The target was a bacterial polyketide cyclase.

Target sequence: MIEIDESCEVRASAQVLWQVITDFDRYADWNPFVIACAADLREGQPIDMKVQLFKHFAQPQRETIFEVNPGVAFRYGLGPGRLGALSSLRSHEVQPRGSDQSLYRSHFRLTGWLAPLTKVWLGQRLEHGFRAMTQALVTQAEALPPPLEPRP

Starting nanobody, numbered sequentially along the chain: QVQLQQSGGGLVQAGGSLRLSCAASGRTSSIDAMGWFRQAPGKEREFVGGIILITDLKTYADSVRGRFTISRDDAKATVYLQMNSLKPEDTAVYYCATATFVFGGGPFSVRFIWGQGTQVTVSS

Structure prediction before any mutation:
Amino acid sequence: MIEIDESCEVRASAQVLWQVITDFDRYADWNPFVIACAADLREGQPIDMKVQLFKHFAQPQRETIFEVNPGVAFRYGLGPGRLGALSSLRSHEVQPRGSDQSLYRSHFRLTGWLAPLTKVWLGQRLEHGFRAMTQALVTQAEALPPPLEPRP
Amino acid sequence: QVQLQQSGGGLVQAGGSLRLSCAASGRTSSIDAMGWFRQAPGKEREFVGGIILITDLKTYADSVRGRFTISRDDAKATVYLQMNSLKPEDTAVYYCATATFVFGGGPFSVRFIWGQGTQVTVSS
């Protein structure tokens, strides 16, 4: 089993953070790990990604969206499959911490009888990639202006 | 390329034992894991047990844990499945497979290369 957790305070509202993480068409502008992404954010729909695990090649990856809690969290991954070889879960969560503060949490779990092999070959690359994505997400969210409030 | 040749199946009475063999040939240095699977008539193929060769880590399905054991002979590029305390429910075609990561697929893309299958029949 592989389990990777990231948690980071963000100097931006939960609303802004949610907008950044769910604006999949703009991942190419900021995300060094998932360098392209396309999805309709609804349960049961595919999420198509290009994942930069290697310096010179981004790997295509299609997974399924398992759960969406709008403004709060979404989860996707590979189900257990027919042979139990690999099953994955990636979760993104945003939590308010004040008017212009939020907490970002990312969770990744990989299970199945081949997960120990994946850990040997890709474990450090996955940890580096998730950390880089988290840092870039924070930078992107903190660079955006606060959401516009209604004006009189 | 890798080819897998299976042997060792047959007919046995309940409570008996069999040892299945899966011999690899070709580019065997590319084999990182070997799995055992079975398919009973009218059922889907299911995982029985597997081994990660570089760590010698062995994993078994709950239905066979404590009864089946995976071992290896690296000089012969062969993996074995020792099946003890066999039950009629273990009757199936047993397959071995090698698993490799597919470069250019997704980061969790795995390709299986299958052996030809070996019938195991456990009589009451």

All structures and binding effects described here were predicted by a model, and none was measured experimentally.

## Candidate 1

Swapping the binder's threonine 55 to valine and phenylalanine 112 to leucine reduced predicted binding. In CDR3, Phe112 had packed against target Leu83 and Trp113, whereas leucine only grazed target Arg82, suggesting that the ring's reach mattered. Position 55 stayed peripheral. The starting design remained the template, meaning the best design so far.

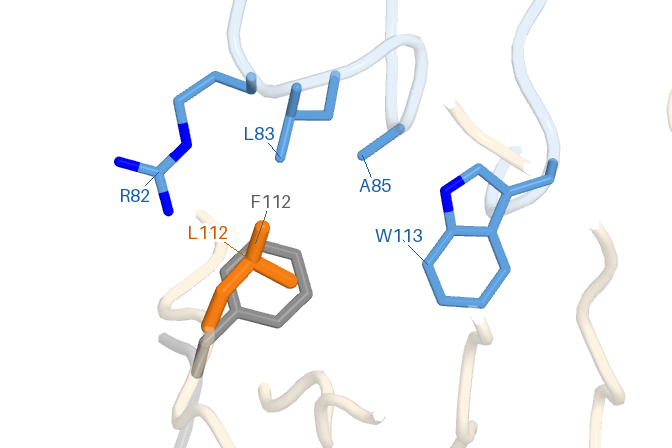
Phenylalanine 112 to leucine near target Arg82, Leu83 and Trp113, with the old side chain gray, the new one orange and the target blue. Only one of the repeated predictions is pictured each time, with dashes for its possible hydrogen bonds; the discussion ignores those that don't recur across predictions.

## Candidate 2

With aspartate 32 to arginine, isoleucine 52 to glutamate and proline 107 to phenylalanine, predicted binding was sharply reduced. No reliable complex emerged. Ile52 in CDR2 had rested on target Leu114 and Leu117, where a charge would plausibly be unwelcome, although either other swap could have contributed.

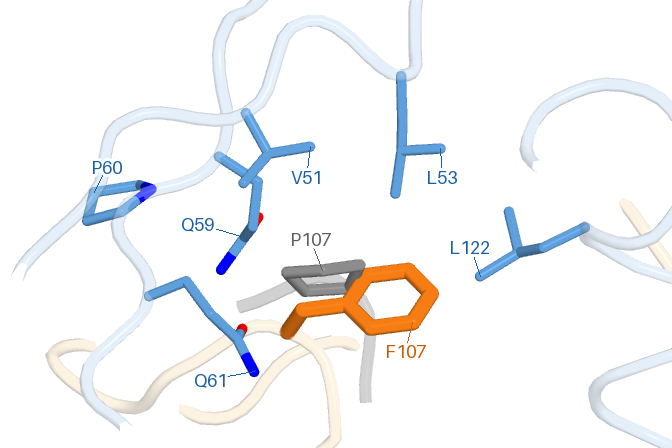
Proline 107 to phenylalanine near target Leu53, Gln59 and Gln61.

## Candidate 3

Leucine 57 to threonine, phenylalanine 103 to leucine and phenylalanine 112 to tyrosine together improved predicted binding. Thr57 preserved the contact with target Pro116, and Tyr112 kept an aromatic ring on target Leu83, while Leu103 gave up target Phe54. Elsewhere, the binder's framework Glu44 reached target Arg82, and its Ala99 reached target Trp113. No swap could be credited alone, and all three entered the template.

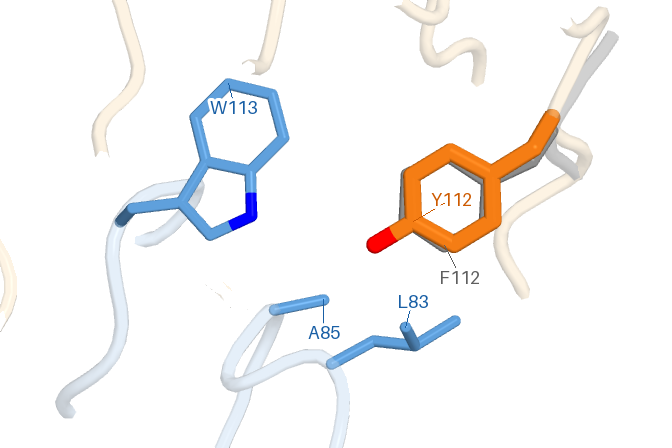
Phenylalanine 112 to tyrosine beside target Leu83 and Trp113.

## Candidate 4

Combining glycine 35 to leucine with phenylalanine 108 to tyrosine greatly reduced predicted binding. The model could not place the binder confidently. Its Phe108 had occupied a largely hydrophobic pocket of target Leu78, Leu86, Phe108, Leu110 and Thr118, which might disfavor a hydroxyl. Leucine at 35 might also have crowded target Trp113.

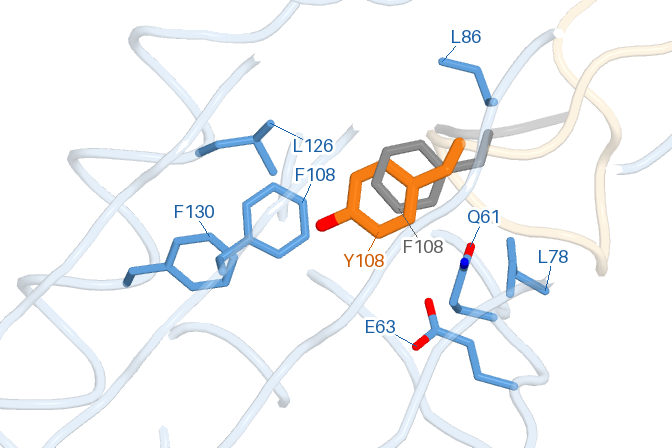
Phenylalanine 108 to tyrosine among target Leu78, Leu86, Phe108 and Leu126.

## Candidate 5

Threonine 55 to aspartate and alanine 99 to methionine left predicted binding much reduced. The docking became uncertain. Ala99, at the base of CDR3, had fitted against target Trp113 and Leu114, perhaps leaving no room for methionine. The new charge near target Val120 was another possible cause.

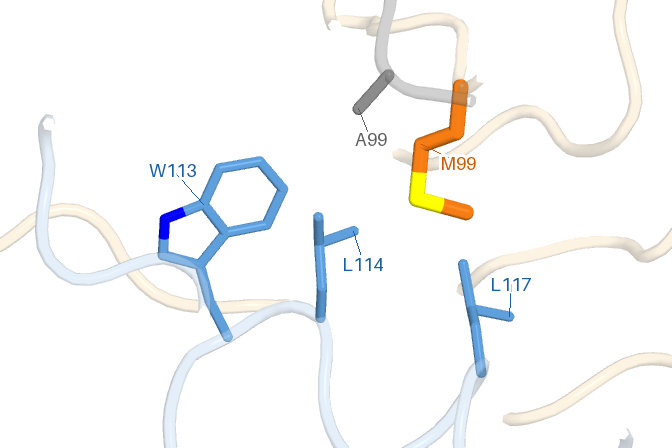
Alanine 99 to methionine beside target Trp113, Leu114 and Leu117.

## Candidate 6

After alanine 33 to valine and phenylalanine 108 to proline, predicted binding was essentially unchanged. Pro108 abandoned the pocket for target Gln61, while Val33 in CDR1 extended from target Trp113 to Leu114 and Leu117. The extra hydrophobic packing may have offset the vacated pocket. The template was retained.

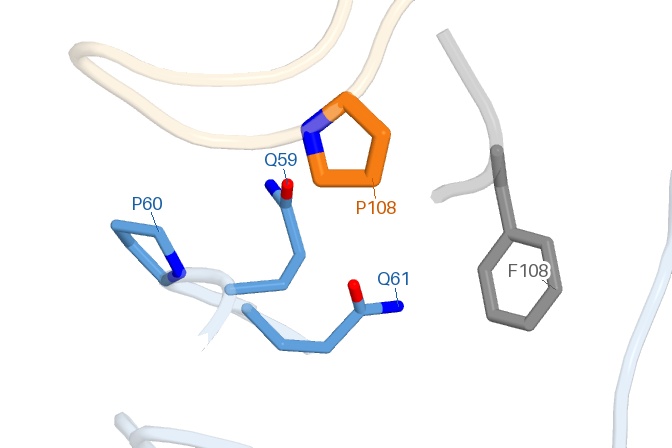
Phenylalanine 108 to proline near target Gln59, Pro60 and Gln61, with the old binder laid onto the new pose.

## Candidate 7

Proline 107 to glutamine, paired with tyrosine 112 to valine, strongly reduced predicted binding. No dependable pose remained. Pro107 had lain against target Leu53 and Gln59 and may have stiffened CDR3, while valine was probably too short to replace tyrosine on target Leu83.

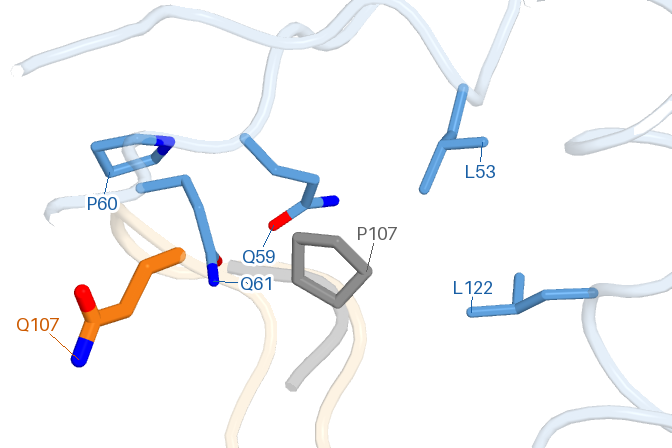
Proline 107 to glutamine near target Leu53 and Gln59, with the variant laid onto the earlier pose.

## Candidate 8

The CDR3 swaps phenylalanine 101 to leucine and valine 110 to isoleucine improved predicted binding. Leu101 maintained the packing on target Leu117 and Thr118. Ile110, one carbon larger than valine, kept target Leu114 and added Leu86, plausibly filling the hydrophobic surface more completely. Both were carried forward.

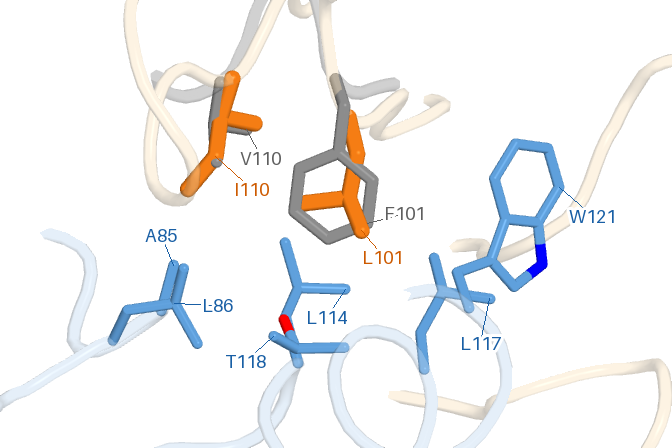
Phenylalanine 101 to leucine and valine 110 to isoleucine among target Leu86, Leu114, Leu117 and Thr118.

## Candidate 9

On swapping glycine 104 to aspartate and glycine 105 to arginine, predicted binding improved. Neither new residue made much contact. Backbone hydrogen bonding to target Gln59 shifted from the binder's Gly104 and Gly106 to its Leu103, and its Leu101 gained target Trp121. Replacing two flexible glycines may have steadied CDR3. This candidate became the template.

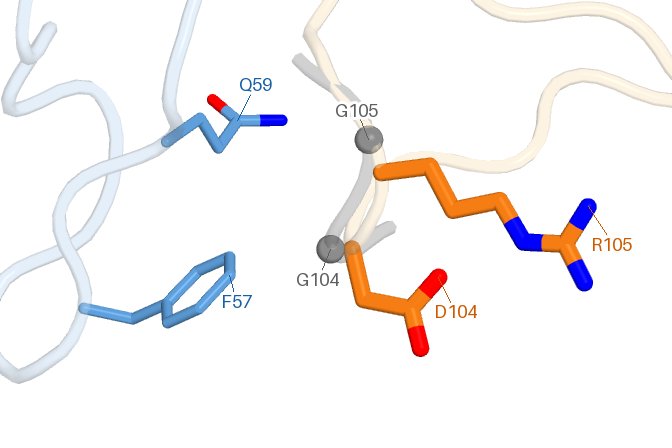
Glycine 104 to aspartate and glycine 105 to arginine near target Phe57 and Gln59.

## Candidate 10

Aspartate 32 to serine with leucine 101 to phenylalanine left predicted binding about the same. Ser32 added target Trp121 to its contact with Leu117, while Phe101 held both but lost target Thr118. These small exchanges apparently balanced out, and neither swap was kept.

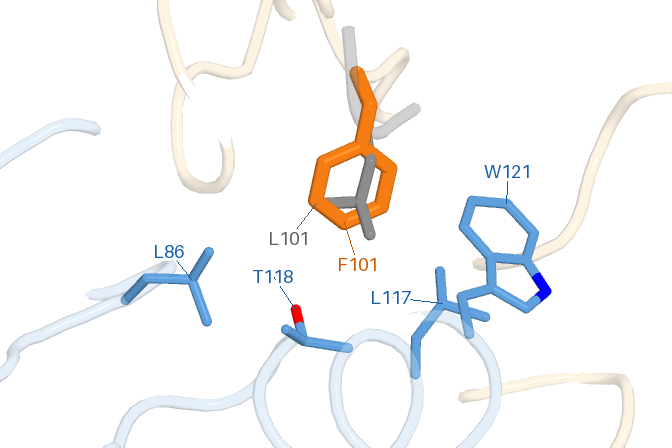
Leucine 101 to phenylalanine near target Leu117, Thr118 and Trp121.

## Candidate 11

Threonine 55 to arginine, glycine 106 to glutamine and phenylalanine 108 to tyrosine jointly reduced predicted binding. Arg55 packed on target Val120, and the Gln106 backbone hydrogen-bonded to target Gln59. However, Tyr108 lost target Phe108, Leu110 and Thr118 while picking up Gln61, consistent with a polar ring sitting less deeply in the pocket.

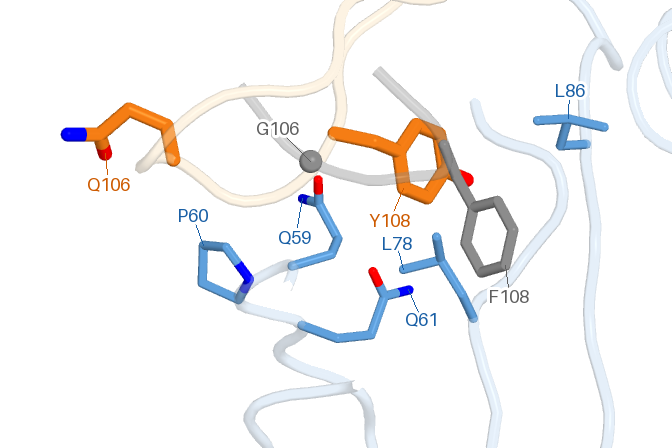
Phenylalanine 108 to tyrosine and glycine 106 to glutamine near target Gln59, Gln61, Leu78 and Leu86, with the old binder laid onto the new pose.

## Candidate 12

When proline 107 to tyrosine accompanied isoleucine 110 to tyrosine, predicted binding was reduced. Tyr110 gained hydrogen bonds to target Thr118, but Tyr107 lost target Leu53 and Gln61. The binder's Leu103 also lost its hold on target Gln59 and Leu122, so the bulky rings may have displaced the loop.

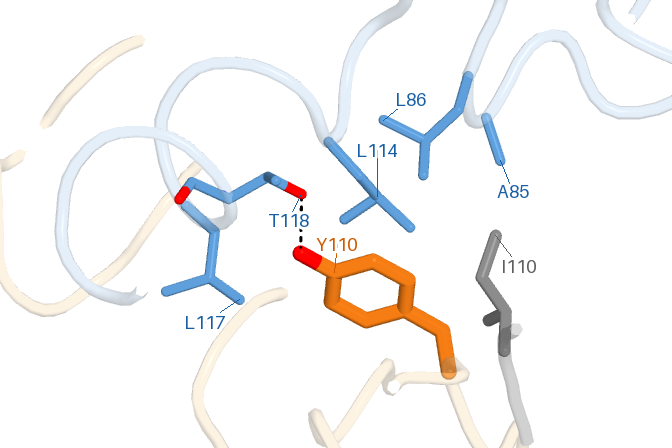
Isoleucine 110 to tyrosine among target Leu86, Leu114, Leu117 and Thr118.

## Candidate 13

Reverting aspartate 104 to glycine and tyrosine 112 to phenylalanine reduced predicted binding. Phe112 still covered target Leu83. Hydrogen bonding to target Gln59 moved back from the binder's Leu103 to its glycines, and its Pro107 slipped off target Leu53 and Gln59. This suggested a loop-shaping role for Asp104, without isolating it.

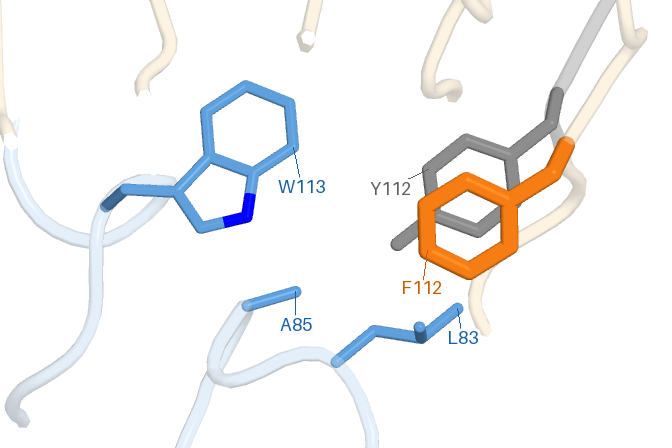
Tyrosine 112 to phenylalanine beside target Leu83 and Trp113.

## Candidate 14

Two CDR1 swaps, alanine 33 to valine and methionine 34 to tyrosine, reduced predicted binding. Val33 again reached target Leu114 and Leu117, but the binder's Ile52 and Ala99 both lost target Trp113. Position 34 usually points into the nanobody core, so tyrosine, which hardly met the target, may have disturbed its neighbors.

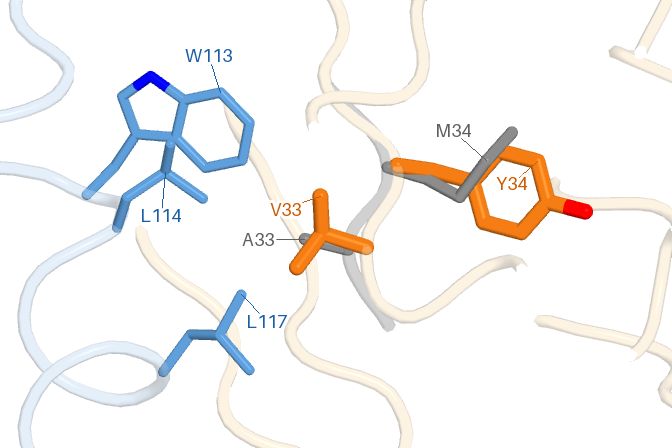
Alanine 33 to valine and methionine 34 to tyrosine near target Trp113, Leu114 and Leu117.

## Candidate 15

With aspartate 32 to glutamate and arginine 105 to asparagine, predicted binding barely changed. The longer Glu32 hydrogen-bonded to target Trp121, but the binder's Leu101 lost that residue, possibly cancelling the gain. Asn105 made no lasting contact. The template stayed in place.

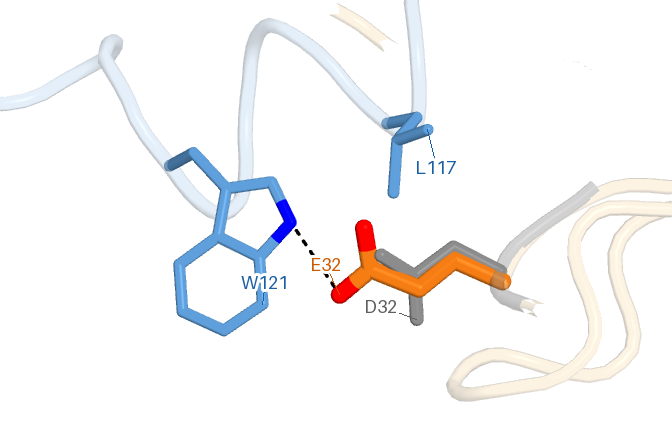
Aspartate 32 to glutamate beside target Leu117 and Trp121.

## Candidate 16

A single swap in CDR3, valine 102 to aspartate, improved predicted binding. Neither side chain steadily touched the target, so direct contacts did not explain the result. The binder's Phe108 gained target Leu126 and its Ile54 lost target Leu117, hinting at a subtle repositioning. Asp102 joined the template.

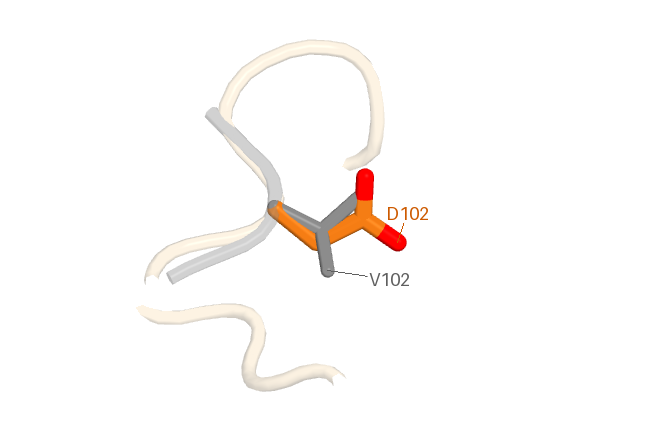
Valine 102 to aspartate, with no target residue close enough to be drawn.

## Candidate 17

Alanine 33 to leucine together with leucine 101 to serine markedly reduced predicted binding. Leu33 gained target Leu114, but the binder's Ala99 lost both it and Trp113, suggesting crowding. The small, polar Ser101 only brushed target Trp121, against which leucine had packed.

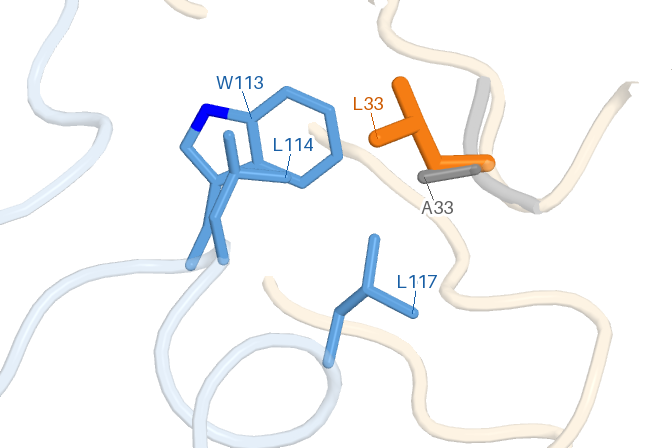
Alanine 33 to leucine beside target Trp113, Leu114 and Leu117.

## Final design and target preferences

Candidate 16 was the best overall, combining the swaps from candidates 3, 8, 9 and 16. Its predicted binding was greatly improved over the start, and its interface was modelled confidently.

Final sequence: QVQLQQSGGGLVQAGGSLRLSCAASGRTSSIDAMGWFRQAPGKEREFVGGIILITDTKTYADSVRGRFTISRDDAKATVYLQMNSLKPEDTAVYYCATATLDLDRGPFSIRYIWGQGTQVTVSS

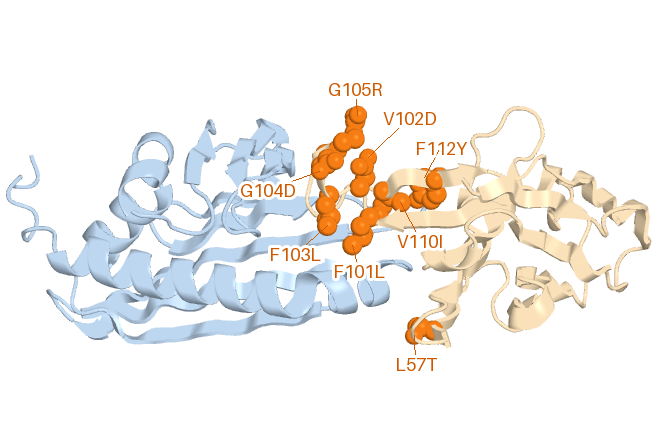
The final complex, with the target pale blue, the binder pale orange and side chains differing from the start as orange spheres.

The predictions favored close hydrophobic packing around target Trp113, Leu114 and Leu117, supplied by the binder's small Ala33 and Ala99 and aliphatic Ile52 and Ile110. Target Leu83 suited an aromatic residue at binder position 112, supported by framework Phe37, Phe47 and Trp114, with binder Glu44 forming a salt bridge to target Arg82 nearby. Target Trp121 suited leucine or phenylalanine at binder position 101.

In the favored CDR3, Phe108 filled the target's leucine-rich pocket, although one proline variant fared similarly without doing so. Pro107 rested on target Leu53, the Leu103 backbone bonded to target Gln59, and charged residues occupied positions 102, 104 and 105, which made little contact.

Because most swaps were combined, the cautions were tentative. The predictions disfavored binders with large side chains at 33, 34, 35 or 99, charge at 52, serine at 101, tyrosine at 108 or 110, or no ring at 112, and those lacking Pro107.